Interviewer: The target is the addiction module toxin RelE from the Parcubacteria group.

Target sequence: MYKVFPSNQYRKSLKRVAQHKDFNVKKLDEIVLLLKNSEKLAPQYKDHELKGEYTGIRECHIQNDMLLLYRKEKDVLVLLLVDIGTHSYLFE

Starting binder: MSELEKEIEELRERLLELAEESEDPRIAAALRRFVRRMEKKGPSRFVARQLEDYLEFARRQAQ

Computed backbone of the complex, before any changes:
Amino acid sequence: MYKVFPSNQYRKSLKRVAQHKDFNVKKLDEIVLLLKNSEKLAPQYKDHELKGEYTGIRECHIQNDMLLLYRKEKDVLVLLLVDIGTHSYLFE
Amino acid sequence: MSELEKEIEELRERLLELAEESEDPRIAAALRRFVRRMEKKGPSRFVARQLEDYLEFARRQAQ
Repeated sequence: MYKVFPSNQYRKSLKRVAQHKDFNVKKLDEIVLLLKNSEKLAPQYKDHELKGEYTGIRECHIQNDMLLLYRKEKDVLVLLLVDIGTHSYLFE
Repeated sequence: MSELEKEIEELRERLLELAEESEDPRIAAALRRFVRRMEKKGPSRFVARQLEDYLEFARRQAQ
């Protein structure tokens, strides 16, 4: 079981995201629990590794255009939550 | 050397110092592997951010 480590950037972004009334915090919690327990995400979450300068970071979909960026550090069993937000917020 | 490149080098040096100081060989190995991974990517603001995040994590492990 992985220890969850929310980065400072993730915490700032989560505060911003949580202000949206459409944000489903229960879905986020479910995804984090699955990742923490080393479970593979169902296809609907579209979990995949990013490419280019983001290689090593994984992305999955929480809900419509709301993405979780994370990294698993297997050697130390840490789930690092890197960032959260819309595609434009994260990549533009 | 640009300011970004200097920032990244300093962050890498801090991580390697923590790896040298670590009493847990798994943590030391993870820190060194992460630094090598970031070196391969070249300089960018994203690399600097990842190094900062990992440094924060490493400091908490030392406590």

Designer: Every structure and effect discussed here is predicted, and none comes from a binding measurement.

Interviewer: What does E56K, in the binder's third helix, do in the first round?

Designer: It is predicted to diminish binding. The substitution reverses a charge, but neither version can be placed reliably on the target, so contacts offer no explanation. The starting sequence remains the working design.

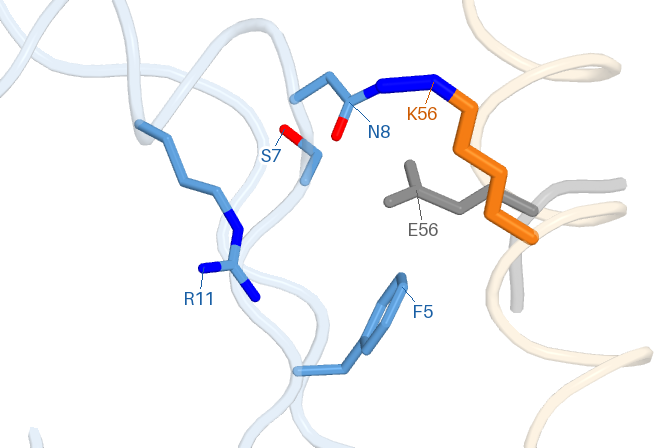
E56K near target F5, S7, N8 and R11, with the old side chain gray, the new one orange and target residues blue. Only one of the repeated predictions is pictured each time, with dashes for its possible hydrogen bonds; the discussion ignores those that don't recur across predictions.

Interviewer: What about R37E, in the second helix?

Designer: That binder is predicted to bind far more tightly. Where the arginine version has no dependable placement, E37 forms a salt bridge with R71 on a target strand. Replacing a potentially repulsive charge with a complementary one probably helps the binder settle. R37E enters the working design.

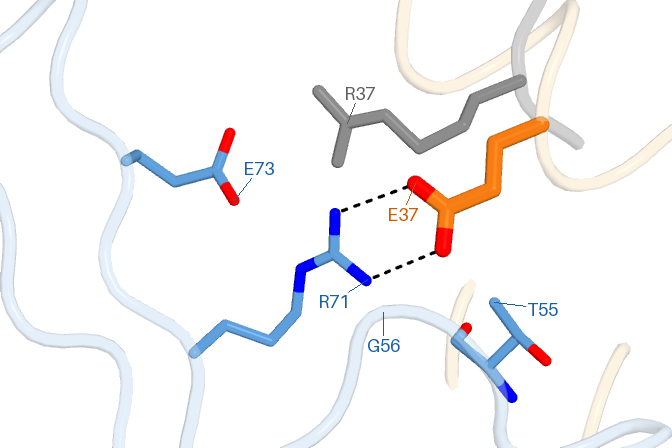
R37E with target T55, G56, R71 and E73.

Interviewer: And K41Q, in the loop between the second and third helices?

Designer: It is predicted to be very harmful. K41 lies against target E53 and hydrogen-bonds to the backbone of target E53 and T55. Glutamine keeps the packing but loses those bonds, and binder S44 loses its bond to E53, despite new polar contacts from the third helix. Lysine's reach and charge seem suited to this acidic target loop, and K41 stays.

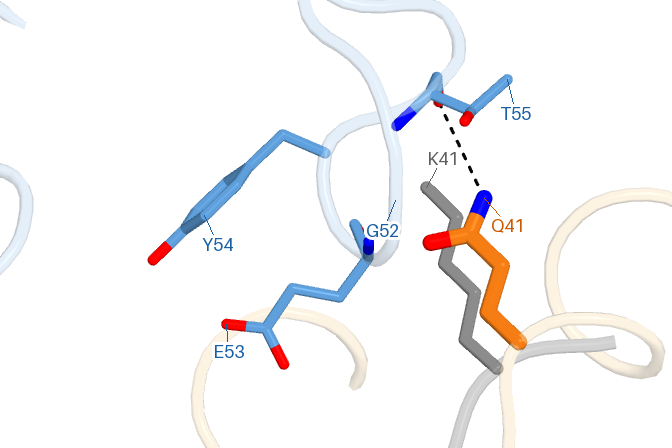
K41Q beside the target loop from G52 to T55.

Interviewer: What happens with R33E, in the second helix, together with K41F?

Designer: The pair is predicted to diminish binding sharply, and the binder's position becomes uncertain. Glutamate would repel target D75, the salt-bridge partner of R33, while phenylalanine cannot donate lysine's hydrogen bonds. Either could be responsible, and neither is kept.

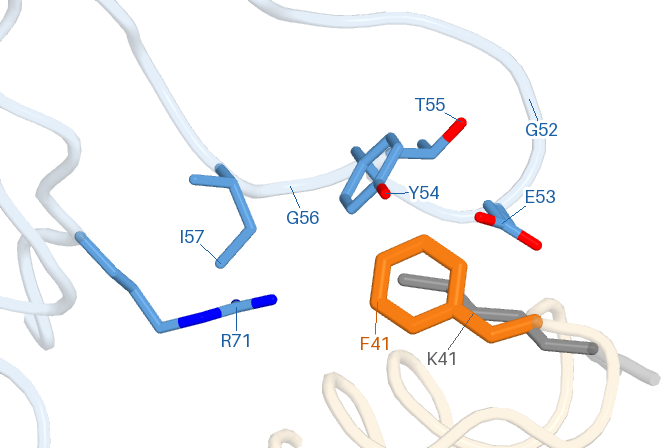
K41F with target residues G52 to I57 and R71.

Interviewer: How do Q50R and E56R fare together in the third helix?

Designer: This version is predicted to bind much more weakly. Originally, Q50 only grazes target I57 and V82, and E56 grazes target F5. R50 now rests against V82, while R56 meets F5 and hydrogen-bonds to target N8, but also brings positive charge near target R11. That repulsion may contribute, as may binder K41 losing its packing with target E53. Both substitutions are dropped.

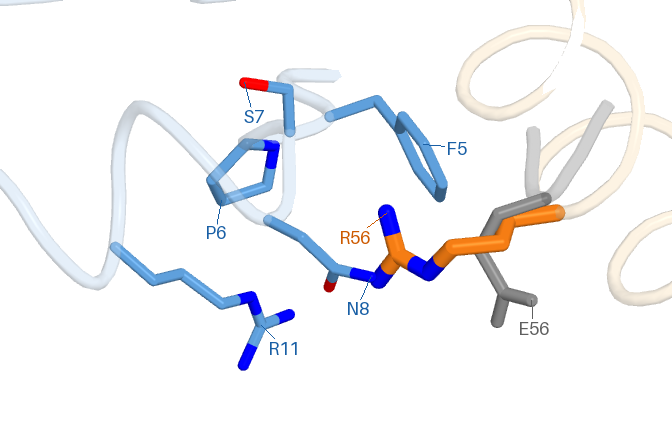
E56R near target F5, S7, N8 and R11.

Interviewer: What does D53P do in the same helix?

Designer: It is predicted to be strongly harmful. Binder D53 sits against target S7. Proline keeps that contact and adds target L80, though binder R49 parts from target Q9. Proline lacks the backbone hydrogen that a helix needs, so distortion may outweigh the extra packing. The aspartate remains.

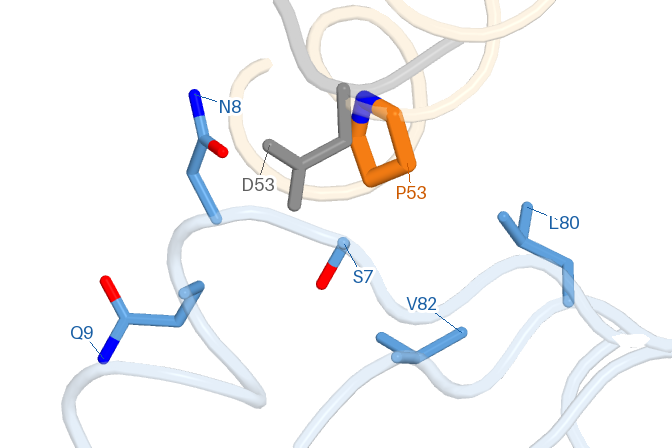
D53P with target S7, Q9 and L80.

Interviewer: And S44M, in the binder's loop?

Designer: Much weaker binding is predicted. The serine hydrogen-bonds to target E53, whereas methionine finds no lasting partner. Binder K41 also loses its hold on target E53 and T55. The small hydroxyl side chain apparently supports this whole polar arrangement, so the working design keeps it.

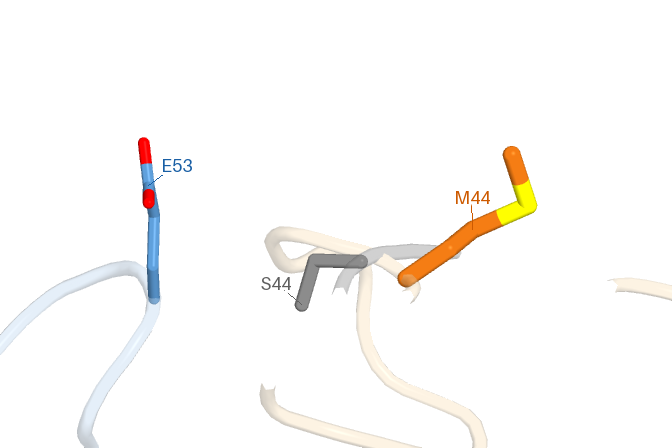
S44M beside target E53.

Interviewer: What comes of A29R, in the second helix?

Designer: It is predicted to boost binding greatly. Alanine hardly reaches target D75, but arginine forms a salt bridge with it, joining binder R33 at that acidic loop residue. The third helix gains too: binder D53 hydrogen-bonds to the backbone of target Q9, and binder F57 settles against target E73 and L80. The added bridge may seat the whole binder better. A29R is carried forward.

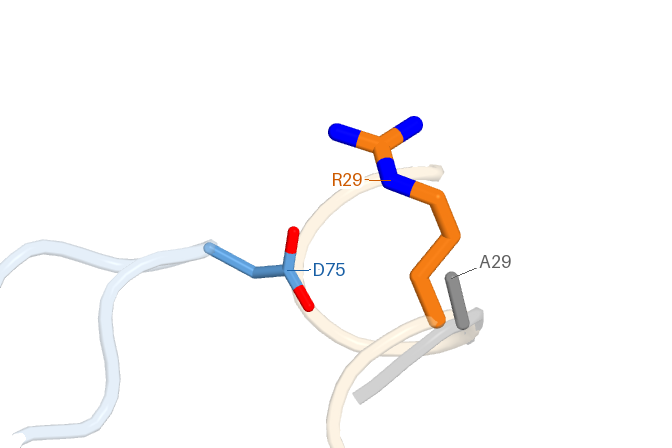
A29R beside target D75.

Interviewer: What about its neighbor, with A30P?

Designer: Binding is predicted to be weaker. A30 only brushes target E73 and D75, and proline makes fuller contact with D75. It may, however, strain the helix just where binder R29 and R33 reach for that aspartate. Alanine stays.

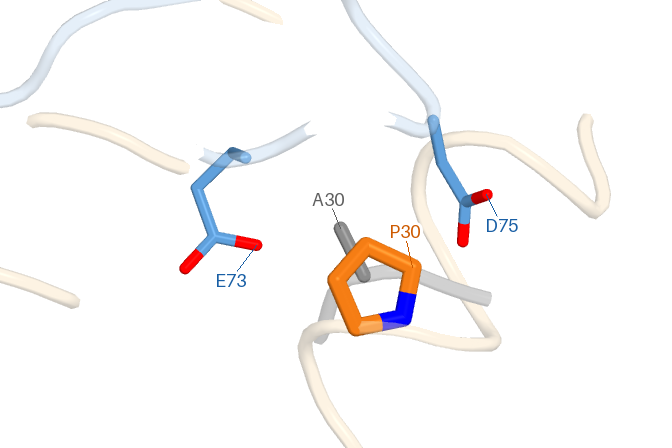
A30P with target E73 and D75.

Interviewer: Suppose A30E is combined with R49F, in the third helix?

Designer: Together they are predicted to be very harmful, leaving no reliable bound arrangement. Glutamate would put negative charge beside target E73 and D75, where alanine fits unobtrusively. Phenylalanine removes a positive charge that lies near target K12. This round cannot separate their effects, and both are discarded.

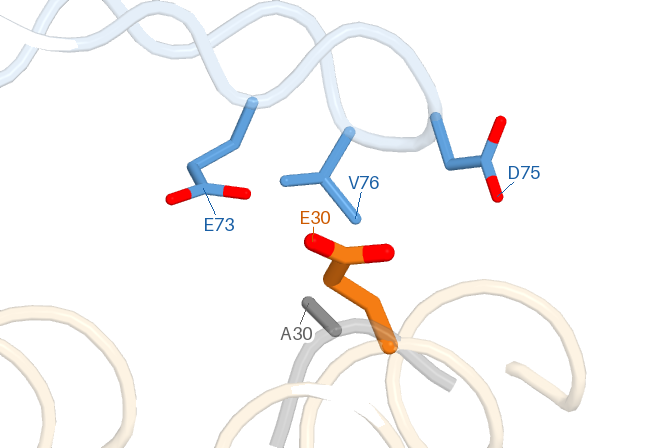
A30E near target E73, D75 and V76.

Interviewer: What does R49W do alone?

Designer: It is predicted to diminish binding substantially. Removing the like charge near target K12 might seem useful, but tryptophan makes no consistent contact. Binder D53 loses its bond to target Q9, and binder F57 leaves target L80, although binder I27 and E56 gain contacts. The third helix seems to shift unfavorably, and R49 is retained.

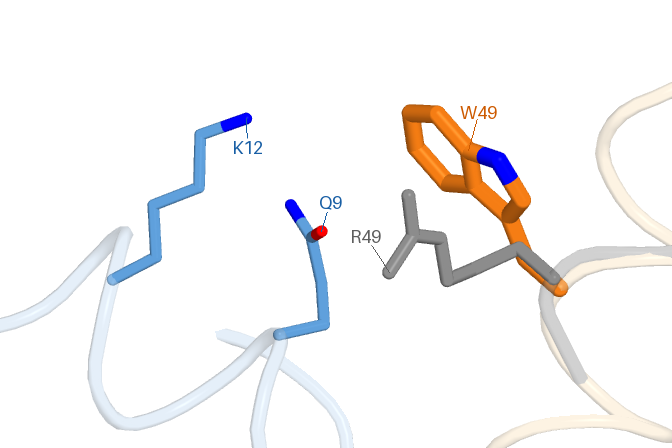
R49W with target Q9 and K12.

Interviewer: And R49F by itself?

Designer: Again the binder is predicted to bind far more weakly. Phenylalanine does lie against Q9 in the target's helix, yet the same D53 and F57 contacts disappear from the binder. Both aromatics may disturb how the third helix sits, which flexible arginine avoids despite the nearby target K12. R49 stays. This substitution alone is costly enough that the earlier pair says little about A30E.

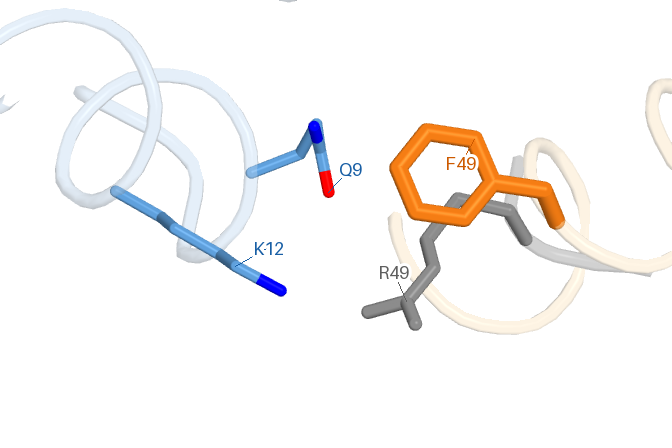
R49F with target Q9 and K12.

Interviewer: How does K41Y in the loop fare with D53S in the third helix?

Designer: A large loss of binding is predicted, and the complex is no longer well defined. Tyrosine replaces the lysine bonded to the backbone of target E53 and T55. Serine shortens the aspartate that contacts target S7 and bonds to target Q9. The result fits a preference for lysine at 41, without isolating it. The working design is unchanged.

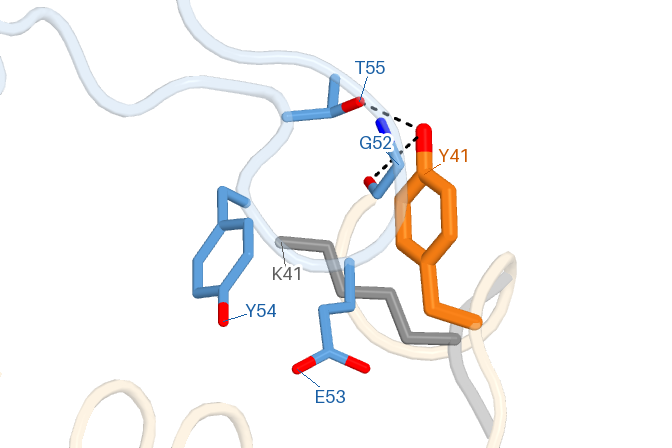
K41Y beside target G52, E53, Y54 and T55.

Interviewer: What about I27L in the second helix with F46T in the third?

Designer: The combination is predicted to be helpful. Leucine rests against target V76, which isoleucine only skims. Threonine keeps phenylalanine's contacts with target E53 and Y54 but gives up target I57. Binder Q50 now lies against I57 and hydrogen-bonds to the backbone of target E53. Better hydrophobic fit at 27, more room at 46, or both could explain the gain. Both join the working design.

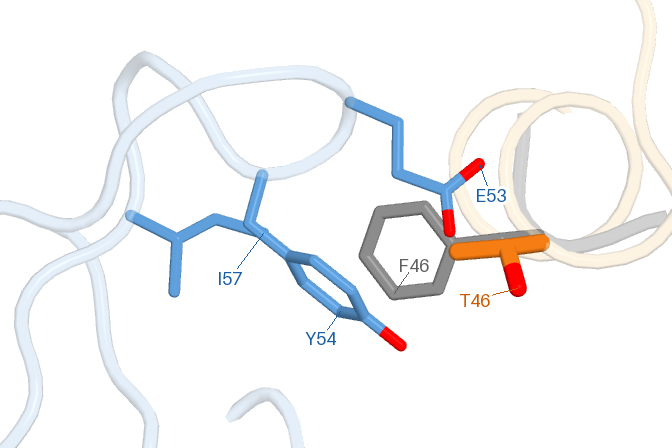
F46T with target E53, Y54 and I57.

Interviewer: What follows from R33T and F34E, both in the second helix?

Designer: They are predicted to diminish binding markedly. Threonine loses the salt bridge from R33 to target D75. F34 lies against target R71, and E34 forms a salt bridge there instead, but it sits close to the like-charged target E73, and binder E37 loses its own bridge to R71. The new ion pair seems merely to displace an existing one. Neither substitution is adopted.

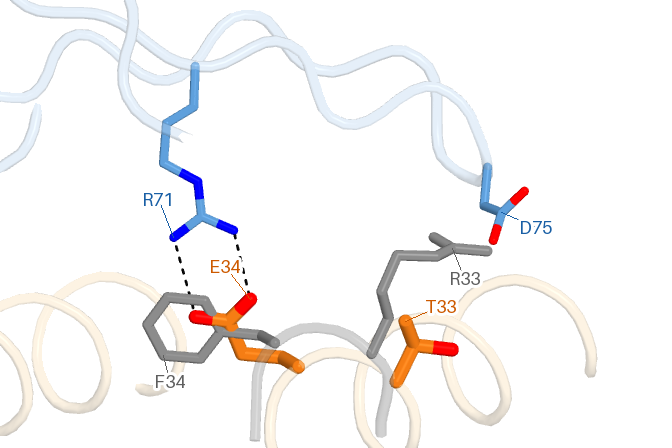
F34E and R33T with target R71 and D75.

Interviewer: And Y54P with E56L, in the third helix?

Designer: That design is predicted to bind much more weakly. Binder Y54 hydrogen-bonds to target E73 and lies against both E73 and target L80. Proline holds none of these contacts and may bend the helix. Leucine reaches target S7, where glutamate only skirts target F5 and N8, but binder D53 loses its contacts with target S7 and Q9. The proline is a plausible cause, though it is not tested alone. Both are set aside.

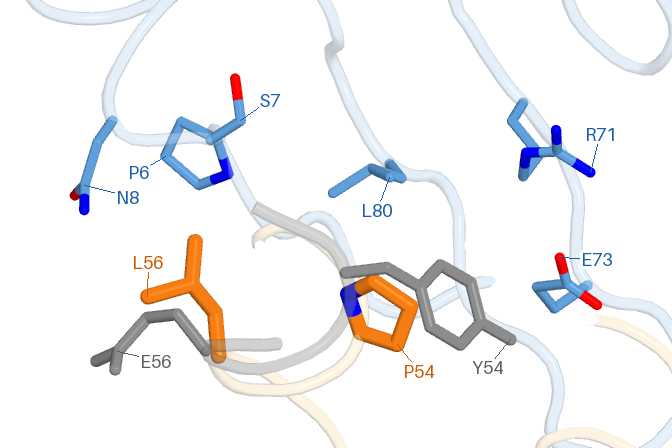
E56L and Y54P with target S7, N8, E73 and L80.

Interviewer: Which design comes out best overall?

Designer: The one carrying I27L, A29R, R37E and F46T. It has a confidently modelled interface and is predicted to bind far more tightly than the starting binder.

Final sequence: MSELEKEIEELRERLLELAEESEDPRLARALRRFVREMEKKGPSRTVARQLEDYLEFARRQAQ

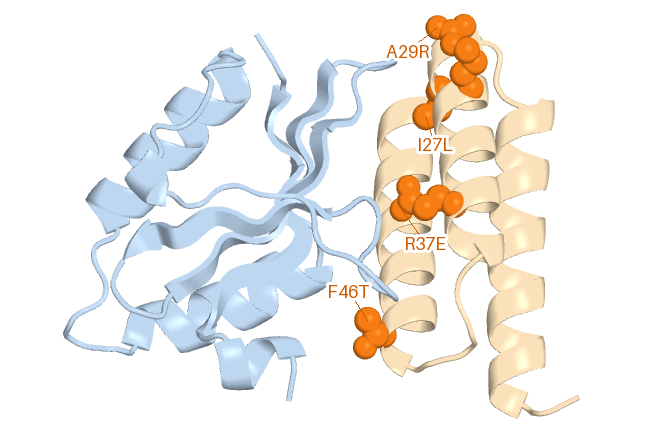
The final complex, with the target pale blue, the binder pale orange and side chains that differ from the start as orange spheres.

Interviewer: So what does this target want from a binder?

Designer: The predictions favor complementary charges along the binder's second helix: glutamate at 37 for target R71, and arginines at 29 and 33 for target D75. The substitutions at 37 and 29 give the largest modelled gains. Around them, binder L27 covers target V76, F34 lies against target R71, and position 30 does best left as alanine.

In the binder's loop, they favor lysine at 41 and serine at 44, which hydrogen-bond to the target loop around E53. In the third helix, binder T46 and Q50 continue that contact, while binder R49 and D53 meet target Q9. Aromatic side chains at binder positions 54 and 57 cover the target's strands, both reaching E73 and L80, with 57 also meeting F5 and V78.

The predictions argue against prolines in the contacting helices, aromatics at 49, and replacing the loop's hydrogen-bonding residues. Positive charge at 56 and acidic residues near target E73 and D75 also look unfavorable, though that evidence comes mostly from paired substitutions. A new contact is no guarantee of tighter predicted binding, particularly when it costs contacts already in place.